Side-chain replacements in an antibody Fv modelled against a gypsy transposon Pol protein

A phenylalanine on one strand of the target lies where the heavy chain (HC) and light chain (LC) of the starting antibody Fv meet, and both chains lean on it. The target is the retrovirus-related Pol polyprotein from transposon gypsy of Plakobranchus ocellatus, possibly a single domain of it. All structures and binding outcomes here are computed, and none comes from an experiment.

Target sequence: MTLNYFNTEKATTIEVDSSLVGMGASLIQEGRPIAFASKFMTETESRYANIKRELLAVVFALERFHTYVYGKHVTIFSDHKPLENIQYKNLAKAPPRLQRLLLRIQPYNSKQTWKRHDLC

Starting design: VH: QVQLVESGGGLVKPGGSLRLSCVSSGFTFGDYMMSWVRQAPGGGLEWVANIYEGGDVKYYVDSVKGRFTSSRDNTKNSLFLQLNSLRAEDTGIYYCTRDLSYGDNWGQGTLVTVSS VL: DVVLTQSPLSLPVILGQPASISCRSSQSVKRMFGDNLLNWFQQRPGQSPRRLIYKASNRASGVPERFSGSGSGTDFTLEISRVEAEDVGIYYCMQSRYFLYTFGQGTKVEIK

Computed backbone of the complex, before any changes:
């Protein structure tokens, strides 16, 4: 697959994924990939609950693609629907186990959305 | 029961315009990405567009970029496709689908014929 | 963009015999840490398409057990273990791994 060049004037999207072994992210414009990134989970991270691992993948993607996305609106796609429902207006009301990850997301102008419904 | 009903197809001359609609029921429309898929005479399916839940993120096949625009009104459970600058190769049956990545539900289609 | 190539494009079959359709992708359709996002659809004459298989090998609800999917990465197969008259139609593979979805050309299945 040929990677496309980044254009500062086009809408920007990130796709994230996670598993017990790692996390991956793609930087997307016009439905085509610009960059990819991945990272293995540490032993500690692999033991996180599913929701926390998905949130960690979002943090990873934003920080890895910082120079592309900081200061502009970015939509983040994930497969975990509850991510849309845990973006708290008041960080202190978020579950304590998620608060540090949510703090790392706050510098970005991001919106999370659910890309797919899992059929089971 | 999930239902998707397309409408707005018809006969139009090259360069003309049509507006397709898809009215849905039986599910929470605002929770799902929606797709448009078309089928040329003689077969062949082609994905045309995806539009995500909020309507802000949209993707199109290259052959229709700049000519077609998808939109949605989640309060009316309605999906739209504006077809502009129509060409003969746009002729076909246009289907709306719920969440095509998992191949859920398809409407019955609406026929668009572009002929001089 | 991802090109899906089906083989064969025309498949005459004998009732009660097995049938097999191949789909080859120009790029891997596997998520980095997840499933192969390769789908199979069936379109019977005069009907809208319906899903048979999702994530390469999972049968959709209501799909008979005689249909099975297999494969990974770039090479995928749809198998019908015992063809029935109602299986006549056109079969399509589709990838949904990338945001710009693509279909294969279709395989027309018909009874000899």
């Amino acid at each position: 697959m040929t990677l496309n060049y980044f254009n500062t004037e086009k809408a920007t999207t990130i796709e994230v994924d996670s598993s017990l072994v790692g996390m991956g992210a793609s930087l997307i414009q016009e439905g085509r990939p610009i960059a990819f990134a991945s990272k293995f989970m540490t032993e500690t991270e692999s033991r996180y609950a599913n929701i926390k691992r998905e949130l960690l993948a979002v943090v990873f993607a934003l920080e890895r693609f910082h120079t592309y996305v900081y200061g502009k609106h970015v939509t983040i796609f994930s497969d975990h629907k509850p991510l849309e429902n845990i973006q708290y207006k008041n960080l202190a009301k978020a579950p304590p186990r998620l608060q540090r990850l949510l703090l790392r997301i706050q510098p970005y102008n991001s919106k999370q959305t659910w890309k797919r419904h899992d059929l089971c | 029961q999930v239902q998707l009903v397309e409408s707005g197809g018809g006969l139009v001359k090259p360069g003309g315009s049509l507006r397709l609609s898809c009215v849905s029921s039986g599910f929470t429309f605002g929770d799902y990405m929606m797709s448009w898929v078309r089928q040329a005479p003689g077969g062949g399916l082609e994905w045309v567009a995806n539009i995500y839940e909020g309507g802000d993120v949209k993707y199109y096949v290259d052959s229709v970029k700049g000519r077609f625009t998808s939109s949605r009104d989640n309060t009316k459970n309605s999906l739209f496709l504006q077809l502009n600058s129509l060409r003969a190769e746009d002729t076909g049956i246009y289907y709306c689908t719920r969440d095509l990545s998992y191949g859920d539900n398809w409407g019955q289609g609406t026929l668009v014929t572009v002929s001089s | 963009d991802v090109v899906l190539t089906q083989s064969p494009l025309s498949l005459p079959v004998i009732l009660g015999q097995p049938a097999s359709i191949s789909c080859r992708s120009s790029q891997s359709v596997k998520r980095m840490f997840g499933d192969n996002l390769l789908n199979w659809f069936q379109q019977r004459p005069g009907q809208s398409p319906r899903r048979l298989i999702y994530k390469a090998s999972n049968r959709a609800s209501g799909v008979p057990e005689r249909f099975s999917g297999s494969g990974s990465g770039t090479d995928f197969t749809l198998e019908i273990s015992r063809v029935e008259a109602e299986d006549v139609g056109i079969y399509y593979c589709m990838q949904s791994r990338y945001f710009l979805y693509t279909f294969g050309q279709g395989t027309k299945v018909e009874i000899k």

Residues are numbered sequentially along each chain, not by an antibody convention. Each trial starts from the best design so far and is compared with it.

Trial 1 combines HC D56Q and LC F99M. HC D56, in CDR-H2, forms a salt bridge with target K111, while LC F99, in CDR-L3, packs against target E15, I28, G31, F77 and K115. The pair is predicted to be strongly deleterious, and no reliable complex emerges. Glutamine lacks the charge for the bridge and methionine replaces a rigid ring with a flexible chain, but their effects cannot be separated.

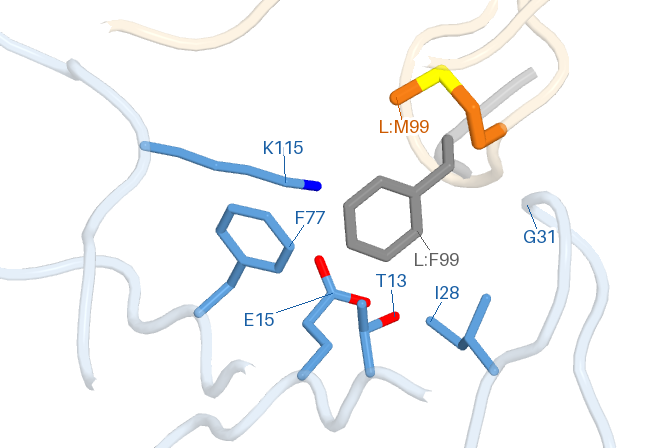
LC F99M beside target E15, I28, F77 and K115, with the old side chain gray, the new one orange and target residues blue. Here and below, any dashes link polar atoms that lie close in one sampled model; the text goes by what most predictions agree on, which may be fewer bonds.

Trial 2 makes the replacements HC V57I, HC Y102D, LC Y98F and LC F99L. HC V57 rests on target F77, HC Y102 in CDR-H3 lies along target R116 to L119, LC Y98 touches target M1, and LC F99 sits as before. The calculation strongly disfavors the set and cannot place the Fv with confidence. Exchanging the HC Y102 ring for a short acid near target D118 is one plausible cause.

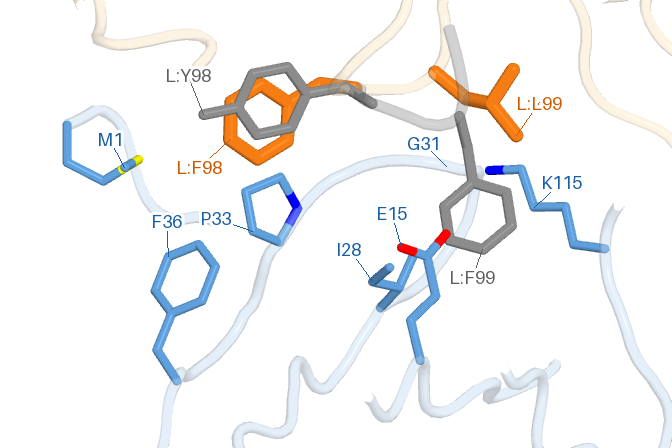
LC F99L and Y98F with target M1, E15, I28 and F36.

Trial 3 joins HC Y102D and LC F99L to HC E53D and LC R31K. HC E53 grazes target T113 and W114. LC R31, in CDR-L1, bridges to target D17 and D79 but lies near the like charge of target R116. A large loss of binding is predicted, without a dependable pose. Suspicion falls on the replacements shared with trial 2, although neither is isolated.

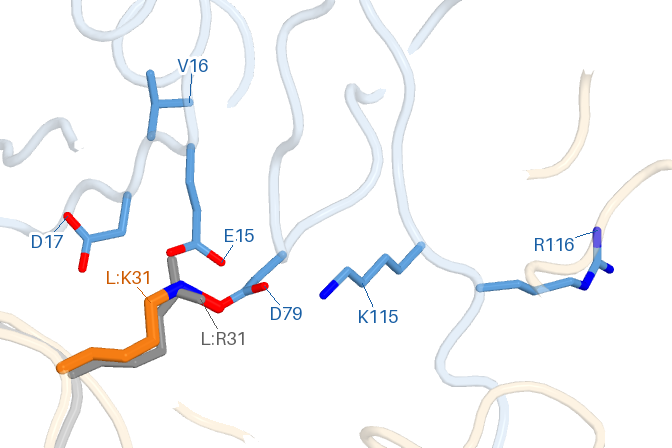
LC R31K near target E15, D17, D79 and R116.

Trial 4 tests HC M33K, at a CDR-H1 methionine that only brushes target K115. The replacement is predicted to be neutral and is not kept. Lysine makes the same marginal contact, perhaps too loose for the like charges to matter. Elsewhere, the hydrogen bond from HC Y59 to target T13 and some packing on target M1 and R116 disappear without evident cost.

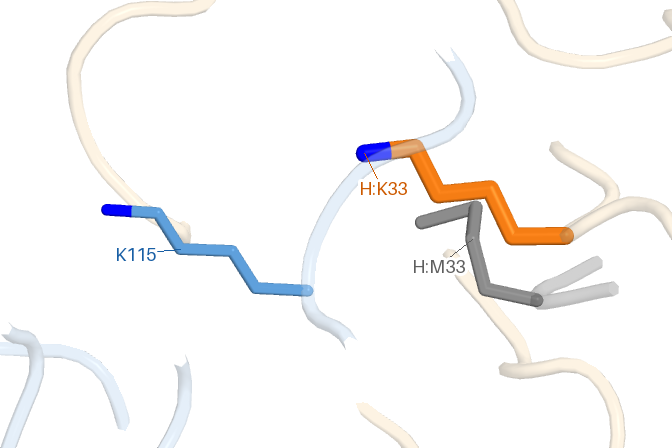
HC M33K next to target K115.

Trial 5 pairs LC F33I with LC R97S. LC F33 covers target S19 and the stretch from V21 to G24, and LC R97 forms a salt bridge with target E15. The variant is heavily disfavored by the calculation, leaving no credible binding arrangement. A flat ring probably fits the glycine-rich strand better than branched isoleucine, and serine cannot supply the charge pair. Either loss could be responsible.

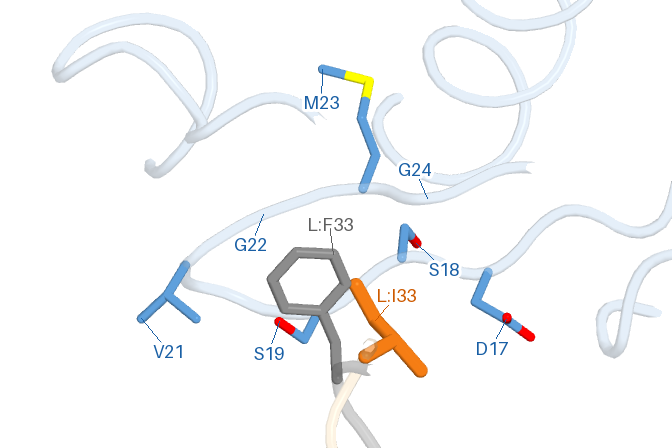
LC F33I over target S19, V21, G22, M23 and G24.

Trial 6 introduces LC F99G alone, removing the ring that lies among target E15, I28, G31, F77 and K115. Predicted binding is essentially unchanged, and the starting design stays. The glycine forms a backbone-to-backbone hydrogen bond with target G31, and HC V57 gains contact with target T13, while the LC loses its packing on target M1 and S19. The backbone bond may compensate for the missing ring, so lost bulk here cannot by itself explain the earlier results.

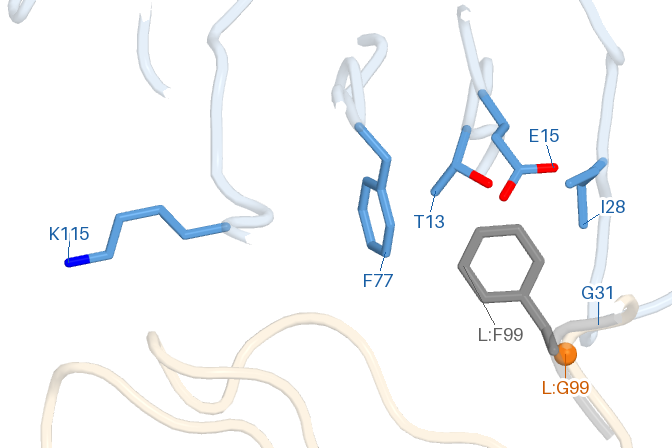
LC F99G with target T13, E15, I28, G31 and F77.

Trial 7 combines LC R31K, at the arginine between target D17, D79 and R116, with LC Y98F, at the tyrosine on target M1. The pair is predicted to be beneficial, and both replacements are carried forward. LC K31 bridges to target E15 and D79, packs on D17 and no longer sits close to R116. LC F98 has no steady contact in this model, and HC Y102 loses its packing on target R116. Lysine may serve the acidic cluster with less repulsion, but the credit belongs to the pair. Both replacements appeared in disfavored sets, which shows how little a group's result says about each member.

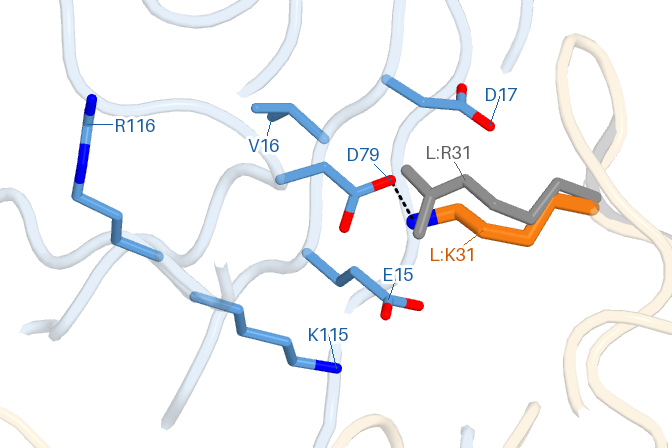
LC R31K among target E15, D17, D79 and R116.

Trial 8 reverses a charge in CDR-H2 with HC E53R, where the glutamate makes only glancing contact with target W114. The calculation favors this replacement, and it joins the best design so far. The arginine packs on W114. Its long chain and flat, positive guanidinium group are well suited to an indole ring, which likely explains the gain.

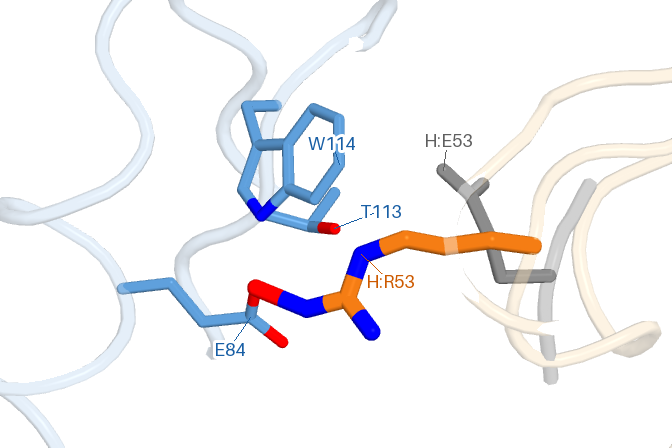
HC E53R with target E84, T113 and W114.

Trial 9 makes LC K31P, M32R, F33V and F98R together. In the best design so far, LC K31 pairs with target D17 and D79, LC M32 touches target S38, LC F33 covers target V21 to G24, and LC F98 rests on target M1. The combination is predicted to be severely deleterious, with no trustworthy pose. Proline removes a charge and constrains CDR-L1 while the neighboring nonpolar contacts are also altered, so several causes are possible.

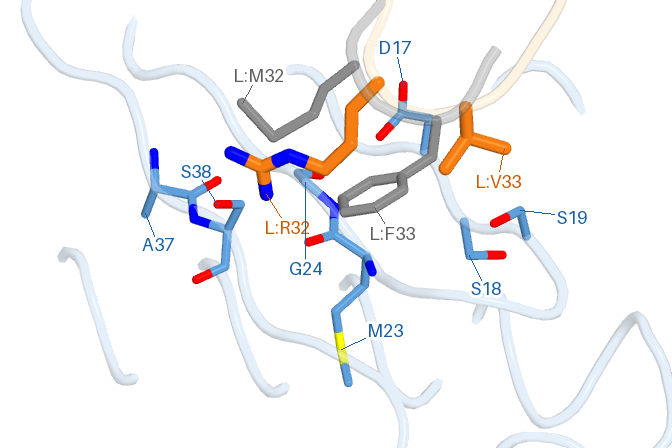
LC F33V and M32R, overlaid on the earlier design's pose, near target S19, M23, G24 and S38.

Trial 10 couples LC V29L, at a CDR-L1 position without steady target contact, to LC F99L, at the ring beside target I28 and F77. Computed binding falls sharply, and the Fv finds no well-defined placement. Branched leucine may fit poorly where a flat ring or glycine is accepted, though LC L29 could also distort its own loop.

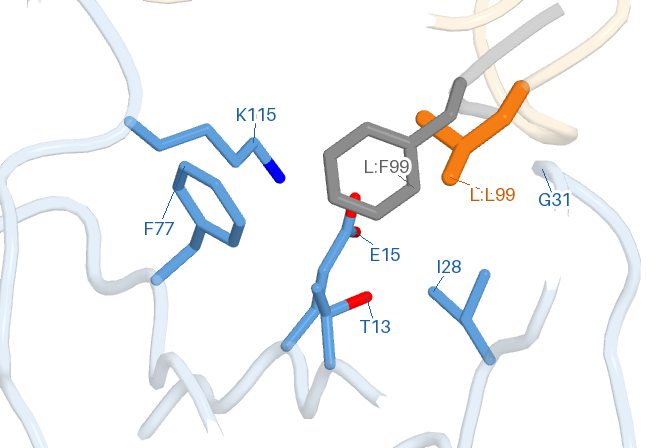
LC F99L near target E15, I28, G31 and F77.

In trial 11, HC Y32K replaces a CDR-H1 tyrosine that packs on target H117. The predicted effect is neutral, so the tyrosine stays for the next trial. Lysine only skims target H117 and L119, suggesting that the ring's contact contributes little.

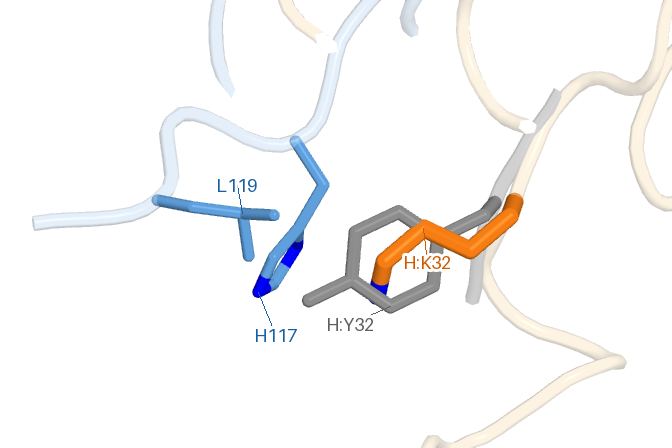
HC Y32K beside target H117 and L119.

Trial 12 examines HC S101D, at a CDR-H3 serine in faint contact with target R116. This single replacement is strongly disfavored by the calculation, and no convincing complex results. The contacts do not explain why, since an acid might be expected to suit arginine. The larger, charged side chain may disturb the loop.

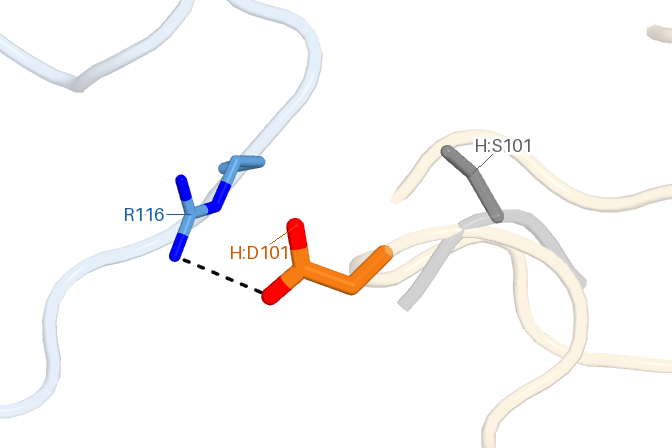
HC S101D next to target R116.

Trial 13 removes a hydroxyl with HC Y102F. In the best design so far, this tyrosine both packs on target R116 and hydrogen bonds to it. The replacement is predicted to be highly deleterious. Phenylalanine packs on target R116 and H117 but cannot make the hydrogen bond. Farther away, LC R97 loses its bridge to target E15 and LC F99 leaves target E15 and I28, while HC Y52 gains a hydrogen bond to target E15 and LC F98 reaches target F36. The hydroxyl may therefore help hold the wider interface in register.

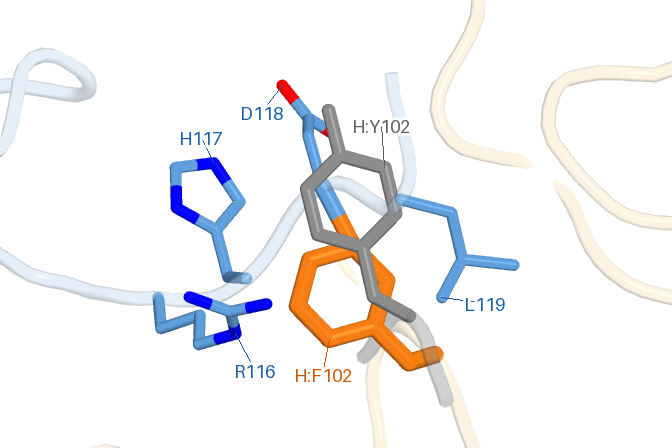
HC Y102F along target R116, H117, D118 and L119.

Trial 14 tests HC D31Y, at a CDR-H1 aspartate resting on target H117. The calculation shows no real preference, and the aspartate is retained. Tyrosine extends the packing to target L119, but LC K55 now lies near the like charge of target R116. These changes may offset each other, or this edge of the site may matter little.

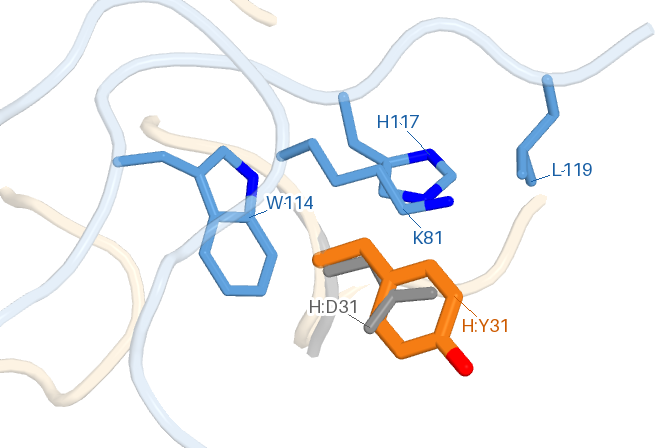
HC D31Y with target K81, W114, H117 and L119.

Trial 15 combines HC R53N and LC F99L, replacing the arginine on target W114 and the ring beside target I28 and F77. The pair is predicted to be markedly deleterious. The Fv shifts, with HC N53 hydrogen bonding to the target W114 backbone and LC L99 keeping only target G31. HC Y32 and R98 gain polar contacts with target D118, whereas LC F33 leaves target G24 and LC L100 leaves target G31. The new polar bonds apparently do not make up for the lost packing.

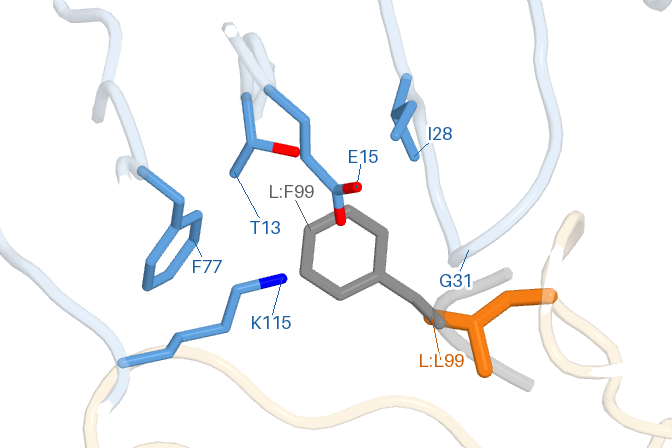
LC F99L with target E15, I28, G31, F77 and K115.

Trial 16 brings together HC Y32S, V57E and S101G with LC L37Q. HC Y32 packs on target H117, HC V57 packs on target F77, HC S101 grazes target R116, and LC L37 has no steady contact. The set is favored by the calculation and is carried forward whole. HC E57 still packs on target F77, HC S32 lightly touches target H117, LC Q37 just reaches target R116, and HC G101 makes no lasting contact. The hydrogen bond from HC Y59 to target T13 is lost. These contacts do not account for the gain, and no single replacement can be credited.

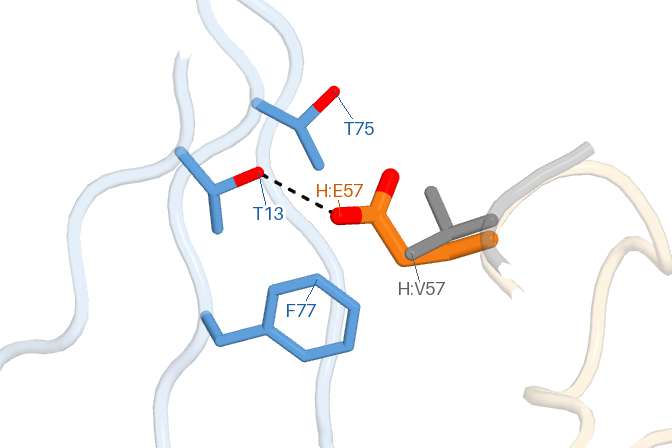
HC V57E near target T13, T75 and F77.

The design from trial 16 is the best overall. It carries HC Y32S, E53R, V57E and S101G with LC R31K, L37Q and Y98F. Its interface is modelled with confidence, and it is predicted to bind far better than the starting design.

Final design: VH: QVQLVESGGGLVKPGGSLRLSCVSSGFTFGDSMMSWVRQAPGGGLEWVANIYRGGDEKYYVDSVKGRFTSSRDNTKNSLFLQLNSLRAEDTGIYYCTRDLGYGDNWGQGTLVTVSS VL: DVVLTQSPLSLPVILGQPASISCRSSQSVKKMFGDNQLNWFQQRPGQSPRRLIYKASNRASGVPERFSGSGSGTDFTLEISRVEAEDVGIYYCMQSRFFLYTFGQGTKVEIK

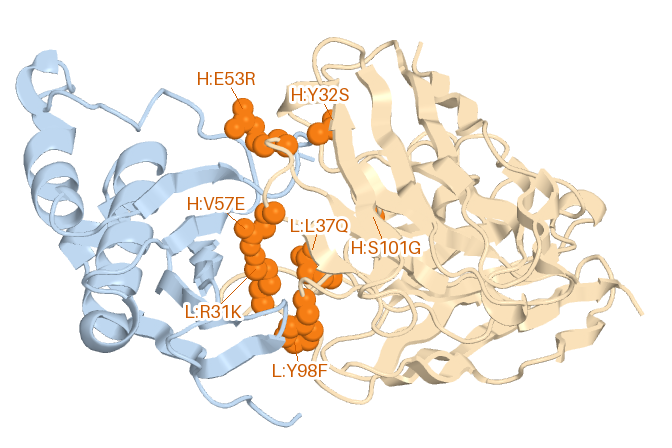
The final complex, with the target pale blue, the binder pale orange and side chains that differ from the start as orange spheres.

Against this target, the predictions most clearly favor arginine at HC 53, packed on target W114, and tyrosine at HC 102, with its hydroxyl bonded to target R116. They also favor designs that meet the acidic cluster of target E15, D17 and D79 with lysine at LC 31 and arginine at LC 97, and that lay phenylalanine at LC 33 across target V21 to M23, although these positions were never changed alone. Target F77 is covered by HC Y52, HC E57 and LC F99, with glycine an equally acceptable choice at LC 99. Target R32 pairs with the acids HC D62 and LC D1, which were not varied.

HC 31, 32 and 33 appear tolerant of change. The calculations argue against aspartate at HC 101 and against removing the HC Y102 hydroxyl. They also suggest avoiding leucine at LC 99 and branched aliphatic residues at LC 33, which occur only in disfavored combinations but were never tested singly.